# Nanobody mutations against a formylglycine-generating enzyme family protein

The target, from a Dehalococcoidia bacterium: MDALPQPDMVGLEGGVLLMGCERGRPDEQPVHRVEIAPFRVAVAPVINAQFEPFLATGHEAPRFWDDERFNAADQPVVGVSWFDAVAYCEWLAAETGVPYRLPTESEREYASLGGLVDADWPWPGERWQGHPVADRIAAADRPHPPPPECANGYGLRCMAENVHEWCFDWYHPDAYGDPGAGEREPAERARKVSRGGSWRHSVKFTRLTARASLAPERRYNDFGFRLYADA

The starting nanobody, numbered sequentially: QVQLVESGGGSVQAGGSLRLSCAASGYDFKYNIMAWFRQAPGKGDERVAVIIIIAGATNYADSVKGRFTISQDNAKNTVYLQMNSLKPEDTALYYCASRSMFNRKLEYKNWGQGTQVTVSS

In silico complex, binder last:
């Protein structure tokens, strides 16, 4: 029997994250301490080749599966809802014994920093102009294969670009002042957190601490996800 | 407060079939992950089949693949386990369980009382 395709994973020790950005938008404030338990994270977003075997279970194909702009084997899967992403994690965990899941928002922010402190982007320094990621996004009309040369200090690719990545948390604009908010469904207009940028957005606007959200049933052409696992 | 009620257990000869039902009551059925577990005498729990209600996605233990089928009837808030080609080693207490897709913890919070399946040679 052929083994299912699985991502390369990095184990992260965790520790204290200073989560948020006082220079950021109001929903990035206040900066607060979060203790992060050890976890594993995939080096790249889930790609179509990794998602494809899941469809043999009878699961509905991603929205853009038949669109050649979005269906190359090495592109990040897009057109997946939050429910599609969770279902994939559950299926793959059952098939492999690895406890795959979506991240908490704080795990995603911790991973994205790559060991940098008070950084806007996953690379060292203060500038995005001239960076290969910025040039790629400026020319992009679709998700791109995750290139190894744009990895952050933890070896994680595409942490501020390519596709938005679903997180497990419910989105609350005031979550940073309200412990446990991400576990509580909002009374109206309920949305799940997403992080990172996408091929549709300049890296100027996709800082590592920037928060985004989308209704969990939506299947956009720039939303994908990345596998995490318990240590 | 999801309540789960199993039915359909009984005795059958090897090679036979049974169909188990798990009727769920309560809110949010569509956002549940539902599973069938079994516990054979002297053995730990084995999760034999899983269905993610909103997605329709299924997964099976290797010991039952090709013989057991989990399915759902959303109008009745019910999941089924069709068990074909039964073997004596399938003898167990079968019970259904559920958890919410919105709960980060992987533990099943809701359990039925179970229904006995006995397969004689």
């Amino acid at each position: 029997m052929d083994a299912l395709p699985q991502p390369d994973m990095v184990g992260l020790e965790g520790g204290v994250l200073l989560m948020g950005c006082e220079r950021g938008r109001p929903d990035e404030q206040p900066v607060h301490r979060v203790e992060i338990a050890p976890f594993r994270v995939a080096v790249a977003p889930v790609i179509n080749a990794q998602f494809e075997p899941f469809l043999a279970t009878g699961h509905e194909a991603p929205r853009f599966w038949d669109d050649e702009r979005f269906n190359a084997a090495d592109q990040p899967v897009v057109g997946v809802s939050w429910f599609d992403a969770v279902a994939y994690c559950e299926w793959l965990a059952a098939e492999t014994g690895v406890p795959y899941r979506l991240p908490t928002e704080s795990e995603r922010e911790y991973a994205s920093l790559g060991g940098l402190v008070d950084a806007d982007w996953p690379w060292p320094g203060e500038r995005w102009q001239g960076h290969p990621v910025a040039d790629r996004i400026a020319a992009a009309d679709r998700p791109h294969p995750p290139p190894p040369e744009c990895a952050n200090g933890y070896g994680l690719r595409c942490m501020a670009e390519n596709v938005h990545e679903w997180c497990f948390d419910w989105y609350h604009p005031d979550a940073y002042g309200d412990p446990g908010a991400g576990e509580r469904e909002p009374a109206e207009r309920a949305r799940k957190v997403s992080r990172g940028g996408s091929w549709r957005h300049s890296v100027k606007f996709t800082r590592l601490t920037a928060r985004a959200s989308l209704a969990p049933e939506r299947r956009y052409n720039d939303f994908g996800f990345r596998l995490y696992a318990d240590a | 407060q999801v309540q789960l009620v199993e039915s359909g257990g009984g005795s059958v000869q090897a090679g036979g079939s049974l169909r188990l039902s798990c009727a769920a009551s309560g809110y949010d059925f569509k956002y549940n992950i539902m599973a069938w577990f079994r516990q054979a005498p002297g053995k730990g729990d084995e999760r034999v089949a899983v269905i993610i209600i909103i997605a329709g996605a299924t997964n099976y233990a290797d010991s039952v693949k090709g013989r057991f089928t989990i399915s759902q009837d959303n109008a009745k808030n019910t999941v089924y386990l069709q068990m074909n080609s039964l073997k004596p080693e399938d003898t167990a207490l079968y019970y259904c369980a559920s958890r919410s897709m919105f709960n980060r913890k992987l533990e099943y919070k809701n359990w039925g009382q179970g229904t006995q399946v006995t397969v004689s040679s």

All structures and outcomes here are computed predictions, with no experimental check.

## The CDR loops and the target helix around E90

Following I54->R, N59->K and R104->K, the target is predicted to be bound far worse than by the starting design, which remains the running best. In CDR2, R54 still rests on target F83, and K59 forms a salt bridge with target E95 but leaves A94. In CDR3, the shorter K104 loses arginine's salt bridge to target E183. The step doesn't separate these effects.

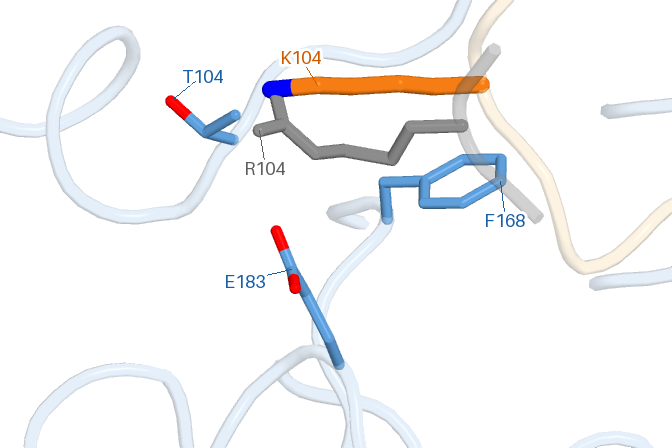
R104->K near target T104, F168 and E183, with the old side chain gray, the new one orange and target residues blue. Here and below, any dashes link polar atoms that lie close in one sampled model; the text counts only contacts that most of the models share.

When N32->L, R104->Y and L106->R are introduced, predicted binding improves, and all three carry forward. Binder Y104 lies against target T104, F168 and E183, so the salt bridge there looks dispensable. Where L106 only grazed target E90, R106 pairs with its charge and hydrogen-bonds to the target's Y100 backbone, despite the positive target R101 nearby. Binder position 32 makes no steady contact either way, so CDR3 is the likelier source of the gain.

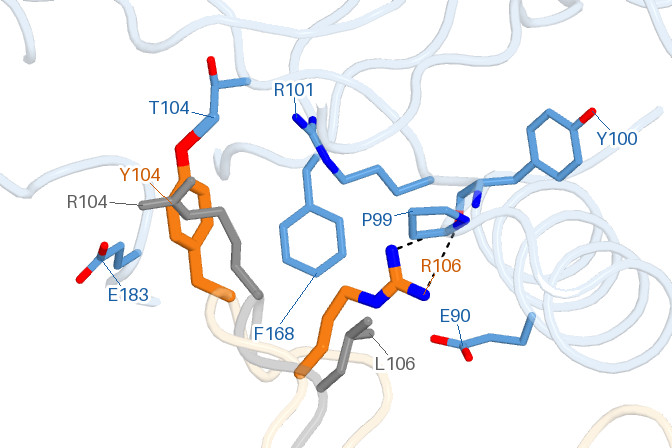
R104->Y and L106->R among target E90, Y100, R101, T104, F168 and E183.

The Y31->G, I33->P, I52->S form is expected to grip the target far less tightly and is dropped. In the running best, Y31 covers target F83, I33 meets E90, and I52 sits on A87, E90 and W91. The variant can't be placed reliably. Plausibly, it strips away hydrophobic surface while glycine and proline disturb CDR1's shape.

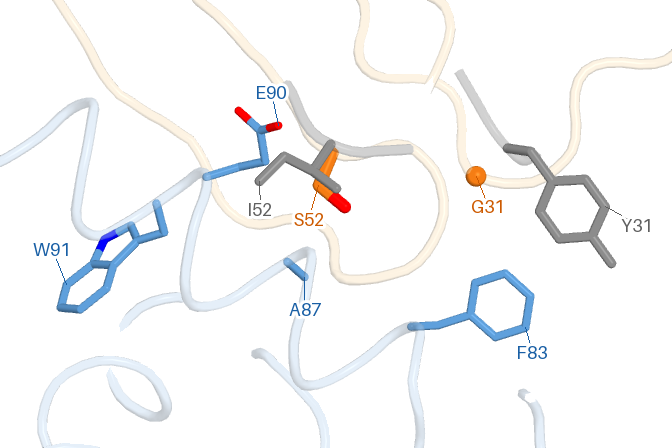
I52->S and Y31->G laid onto the earlier pose, by target F83, A87, E90 and W91.

Following I33->K, M101->Y and N103->L, modelled binding is far worse, so the running best stands. Binder I33 and M101 had fitted against target E90, F83 and V86, while N103 only brushed F168. No trustworthy pose emerges, so crowding of the helix by lysine or tyrosine is only a guess.

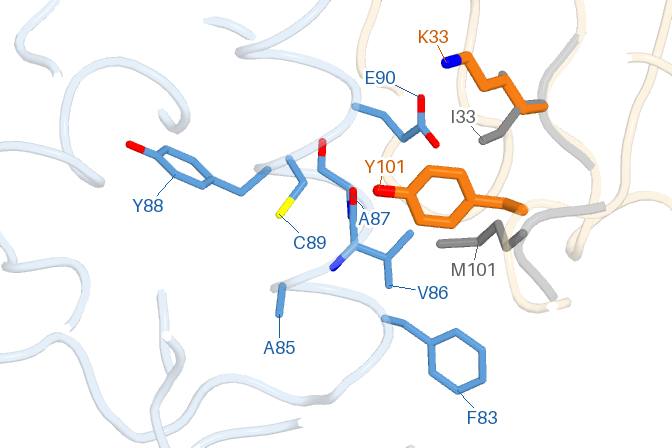
M101->Y and I33->K laid onto the earlier pose, by target F83, V86 and E90.

When T58->L, R99->P and R106->G are introduced, predicted binding declines sharply, and none is kept. Binder T58 hardly reached target E95, but both arginines formed salt bridges with target E90. The variant's position is uncertain. Neither new CDR3 residue offers that carboxylate a polar side chain, and both could reshape the loop.

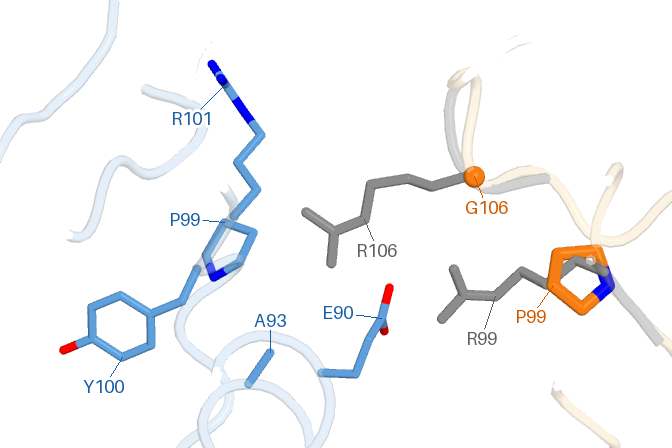
R106->G and R99->P laid onto the earlier pose, by target E90, Y100 and R101.

The I33->W, N59->F form is predicted to hold the target far less tightly and is set aside. Binder W33 reaches target V86 as well as E90, and F59 trades a hydrogen bond to target E95 for packing on E90 and W91, keeping A94. Meanwhile binder I52 loses target W91 and binder A55 loses target H59, which suggests that added bulk displaces CDR2.

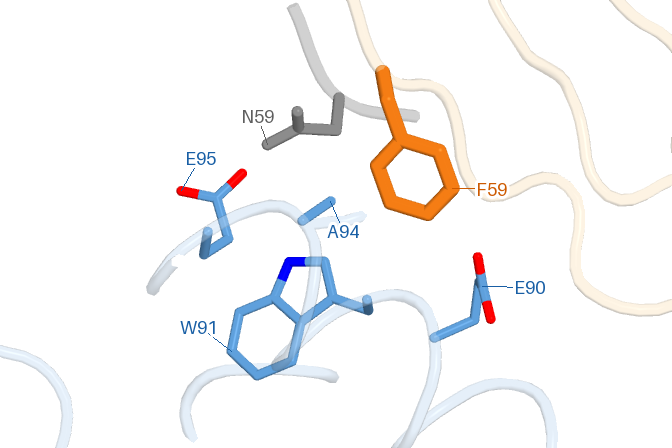
N59->F beside target E90, W91, A94 and E95.

## Target H59 and the aromatic patch around F83

Following A55->S and M101->I, the target is predicted to be bound better, making this the running best. The hydroxyl of binder S55 turns simple packing on target H59 into a hydrogen bond. Binder I101 keeps methionine's contacts with target F83 and V86 using a stiffer, branched side chain. Either mutation could supply the gain.

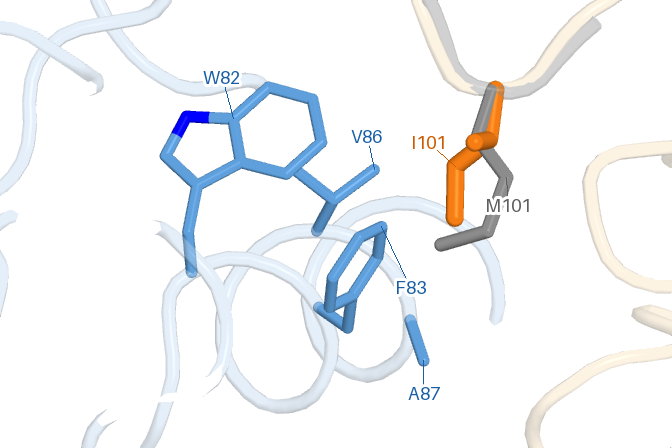
M101->I against target W82, F83, V86 and A87.

When A57->I and R106->M enter the running best, computed binding falls steeply, and both are discarded. The larger I57 keeps target F54 but swaps T57 for H59, and binder S55 loses its hydrogen bond to that histidine. M106 only skims target E90, giving up the salt bridge and the bond to the Y100 backbone. New contacts between binder Y104 and target R101 apparently don't compensate.

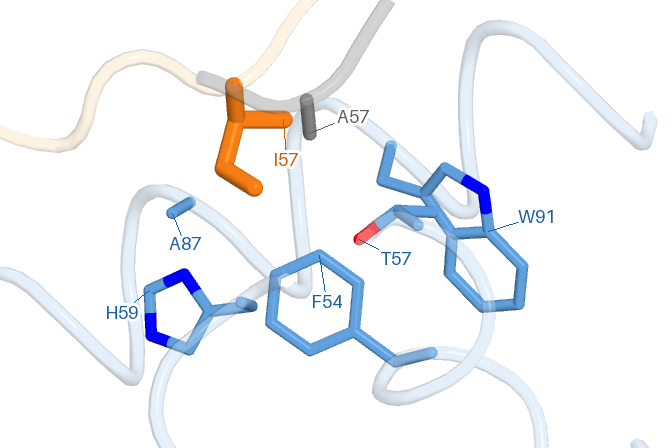
A57->I near target F54, T57 and H59.

The Y31->I, F102->H form is expected to grip far less tightly, leaving the running best unchanged. Binder I31 loses the tyrosine's contact with target F83. H102 still meets target W82, F83 and W170 and now hydrogen-bonds to K192, but a polar imidazole may suit this aromatic cluster less well than a phenyl ring.

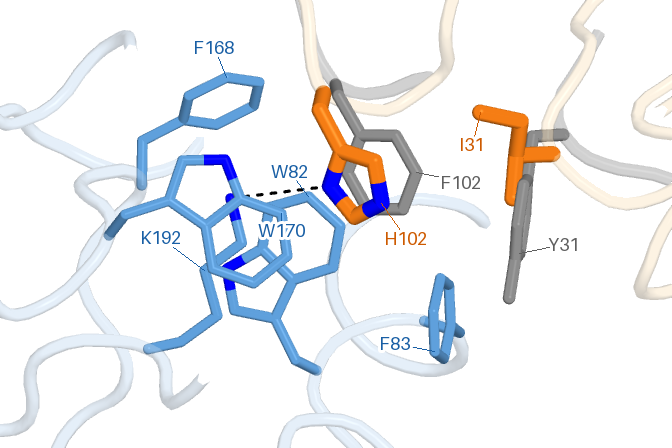
F102->H and Y31->I with target W82, F83, W170 and K192.

## Target W91 and the surrounding loops

Following N59->F and R99->Y, modelled binding is better, and both join the running best. Binder F59 gives up the hydrogen bond to target E95 and lies on W91 and A94, a good nonpolar seat for a ring. Y99 replaces the salt bridge to target E90 with a hydrogen bond, and binder T58 gains a backbone-to-backbone bond with target T57. Since N59->F also appeared with I33->W, that earlier loss probably reflects the tryptophan or the pairing, though the background differs.

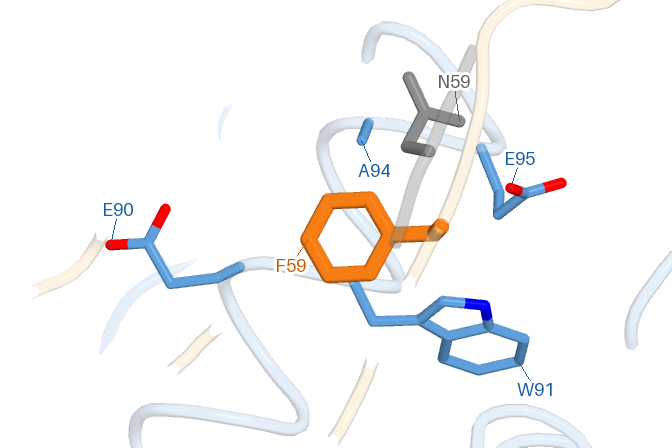
N59->F with target E90, W91, A94 and E95.

When F102->Y and R106->P are introduced, predicted binding declines, and neither is retained. The pose shifts: binder Y102 keeps target W170 but leaves W82, F83 and K192 for E185 and P186, perhaps because its hydroxyl fits poorly in the cluster. P106 touches target R101 and F168 and cannot donate a hydrogen bond to Y100. Binder R47 picks up target E90, but binder Y31, S55 and A57 all lose contacts.

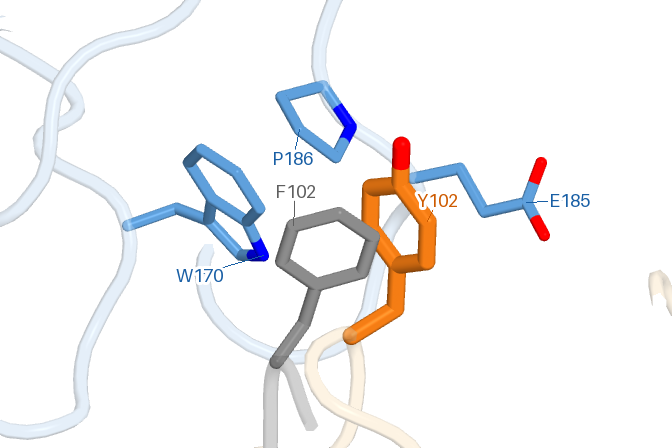
F102->Y near target W170, E185 and P186, with the old binder laid onto the new pose.

The I54->F, F59->M, R106->H form is computed to hold on far less tightly and goes no further. Binder F54 adds target A87 to F83, while M59 keeps target W91 but loses A94. H106 hydrogen-bonds to both target E90 and the Y100 backbone. These local contacts don't explain so large a drop, though binder A57, T58 and I101 also lose their respective holds on target F54, T57 and F83.

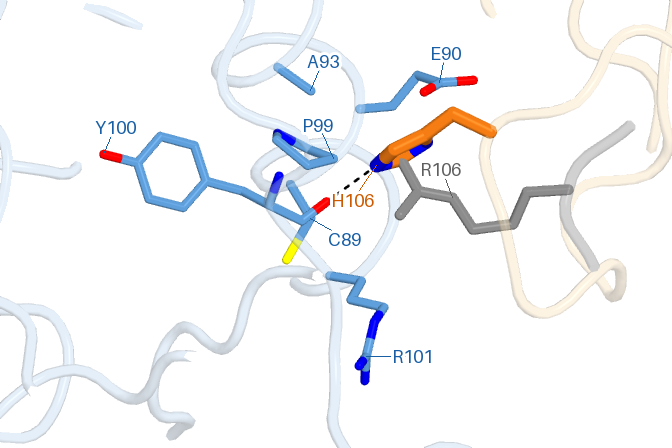
R106->H among target E90, A93, P99 and Y100.

Following S55->K and N103->T, the target is predicted to be bound worse than by the running best, which stays. Binder K55 gains salt bridges with target E60 and D84 and lies along H59 and F83. However, the H59 hydrogen bond disappears, as does binder T58's backbone bond. T103, like asparagine, scarcely meets target F168. The new charge pairs may not repay the cost of shedding water and ordering a lysine.

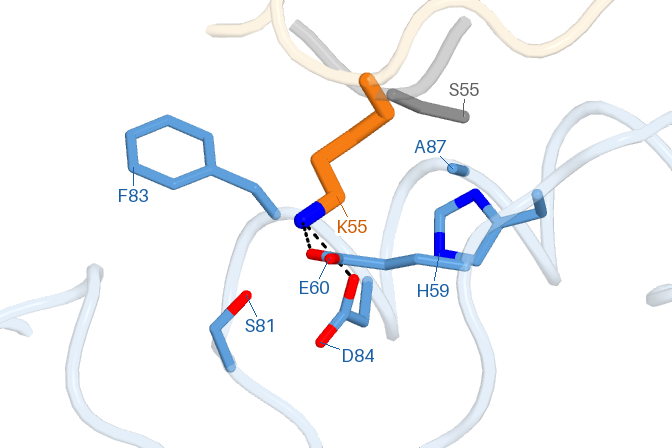
S55->K near target H59, E60, F83 and D84.

When G56->N, N103->I and R106->Y are introduced, expected binding drops heavily, and none carries forward. Binder positions 56 and 103 remain at the fringe of target T57 and F168. Y106 leans on target E90 and P99 but lacks arginine's charge and its bond to the Y100 backbone. That may matter, as may losing a flexible glycine in CDR2.

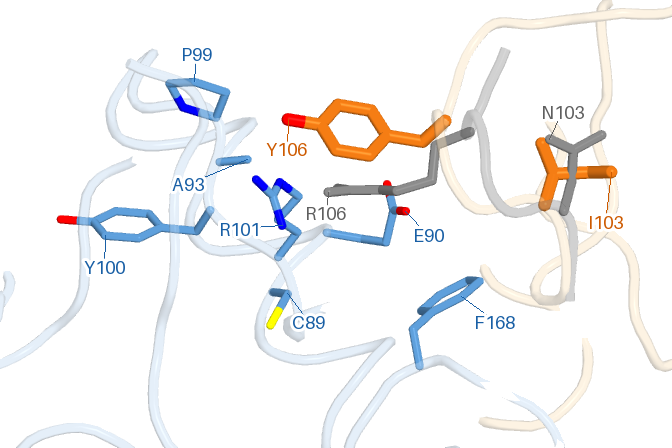
R106->Y and N103->I with target E90, P99, Y100 and F168.

## The whole interface

The overall best carries N32->L, A55->S, N59->F, R99->Y, M101->I, R104->Y and L106->R, and is predicted to bind far better than the start, with a confidently modelled interface.

Its sequence: QVQLVESGGGSVQAGGSLRLSCAASGYDFKYLIMAWFRQAPGKGDERVAVIIIISGATFYADSVKGRFTISQDNAKNTVYLQMNSLKPEDTALYYCASYSIFNYKREYKNWGQGTQVTVSS

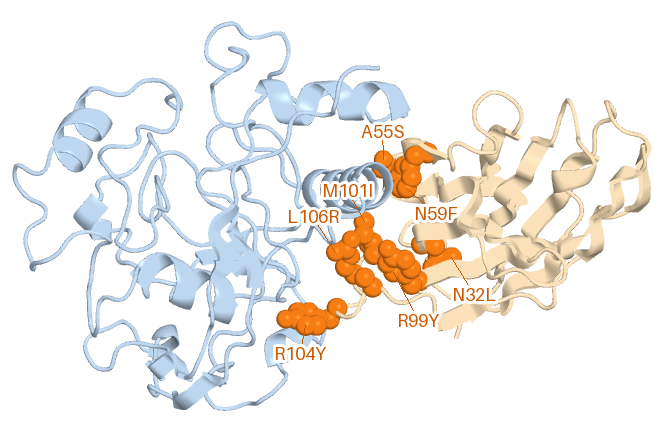
The final complex, with the target pale blue, the binder pale orange and side chains that differ from the start as orange spheres.

The predictions favor hydrophobic cover for the target helix: binder Y31, I54 and I101 around target F83, isoleucines at 33 and 52 by target E90, and F59 on target W91 and A94. They also favor phenylalanine at binder 102 in the target's W82, F83 and W170 cluster, and tyrosine at 104 on target F168. The preferred polar contacts come from a small hydroxyl at 55 for target H59, a hydrogen-bond donor at 99 for target E90, arginine at 106 for target E90 and the Y100 backbone, and the untested framework K65 for target E95.

Designs fare worse when they replace binder Y31, I33, I54, F102 or R106, put large side chains at 55 or 57, or bring proline into the loops. Because every step combines mutations, each of these preferences is an inference.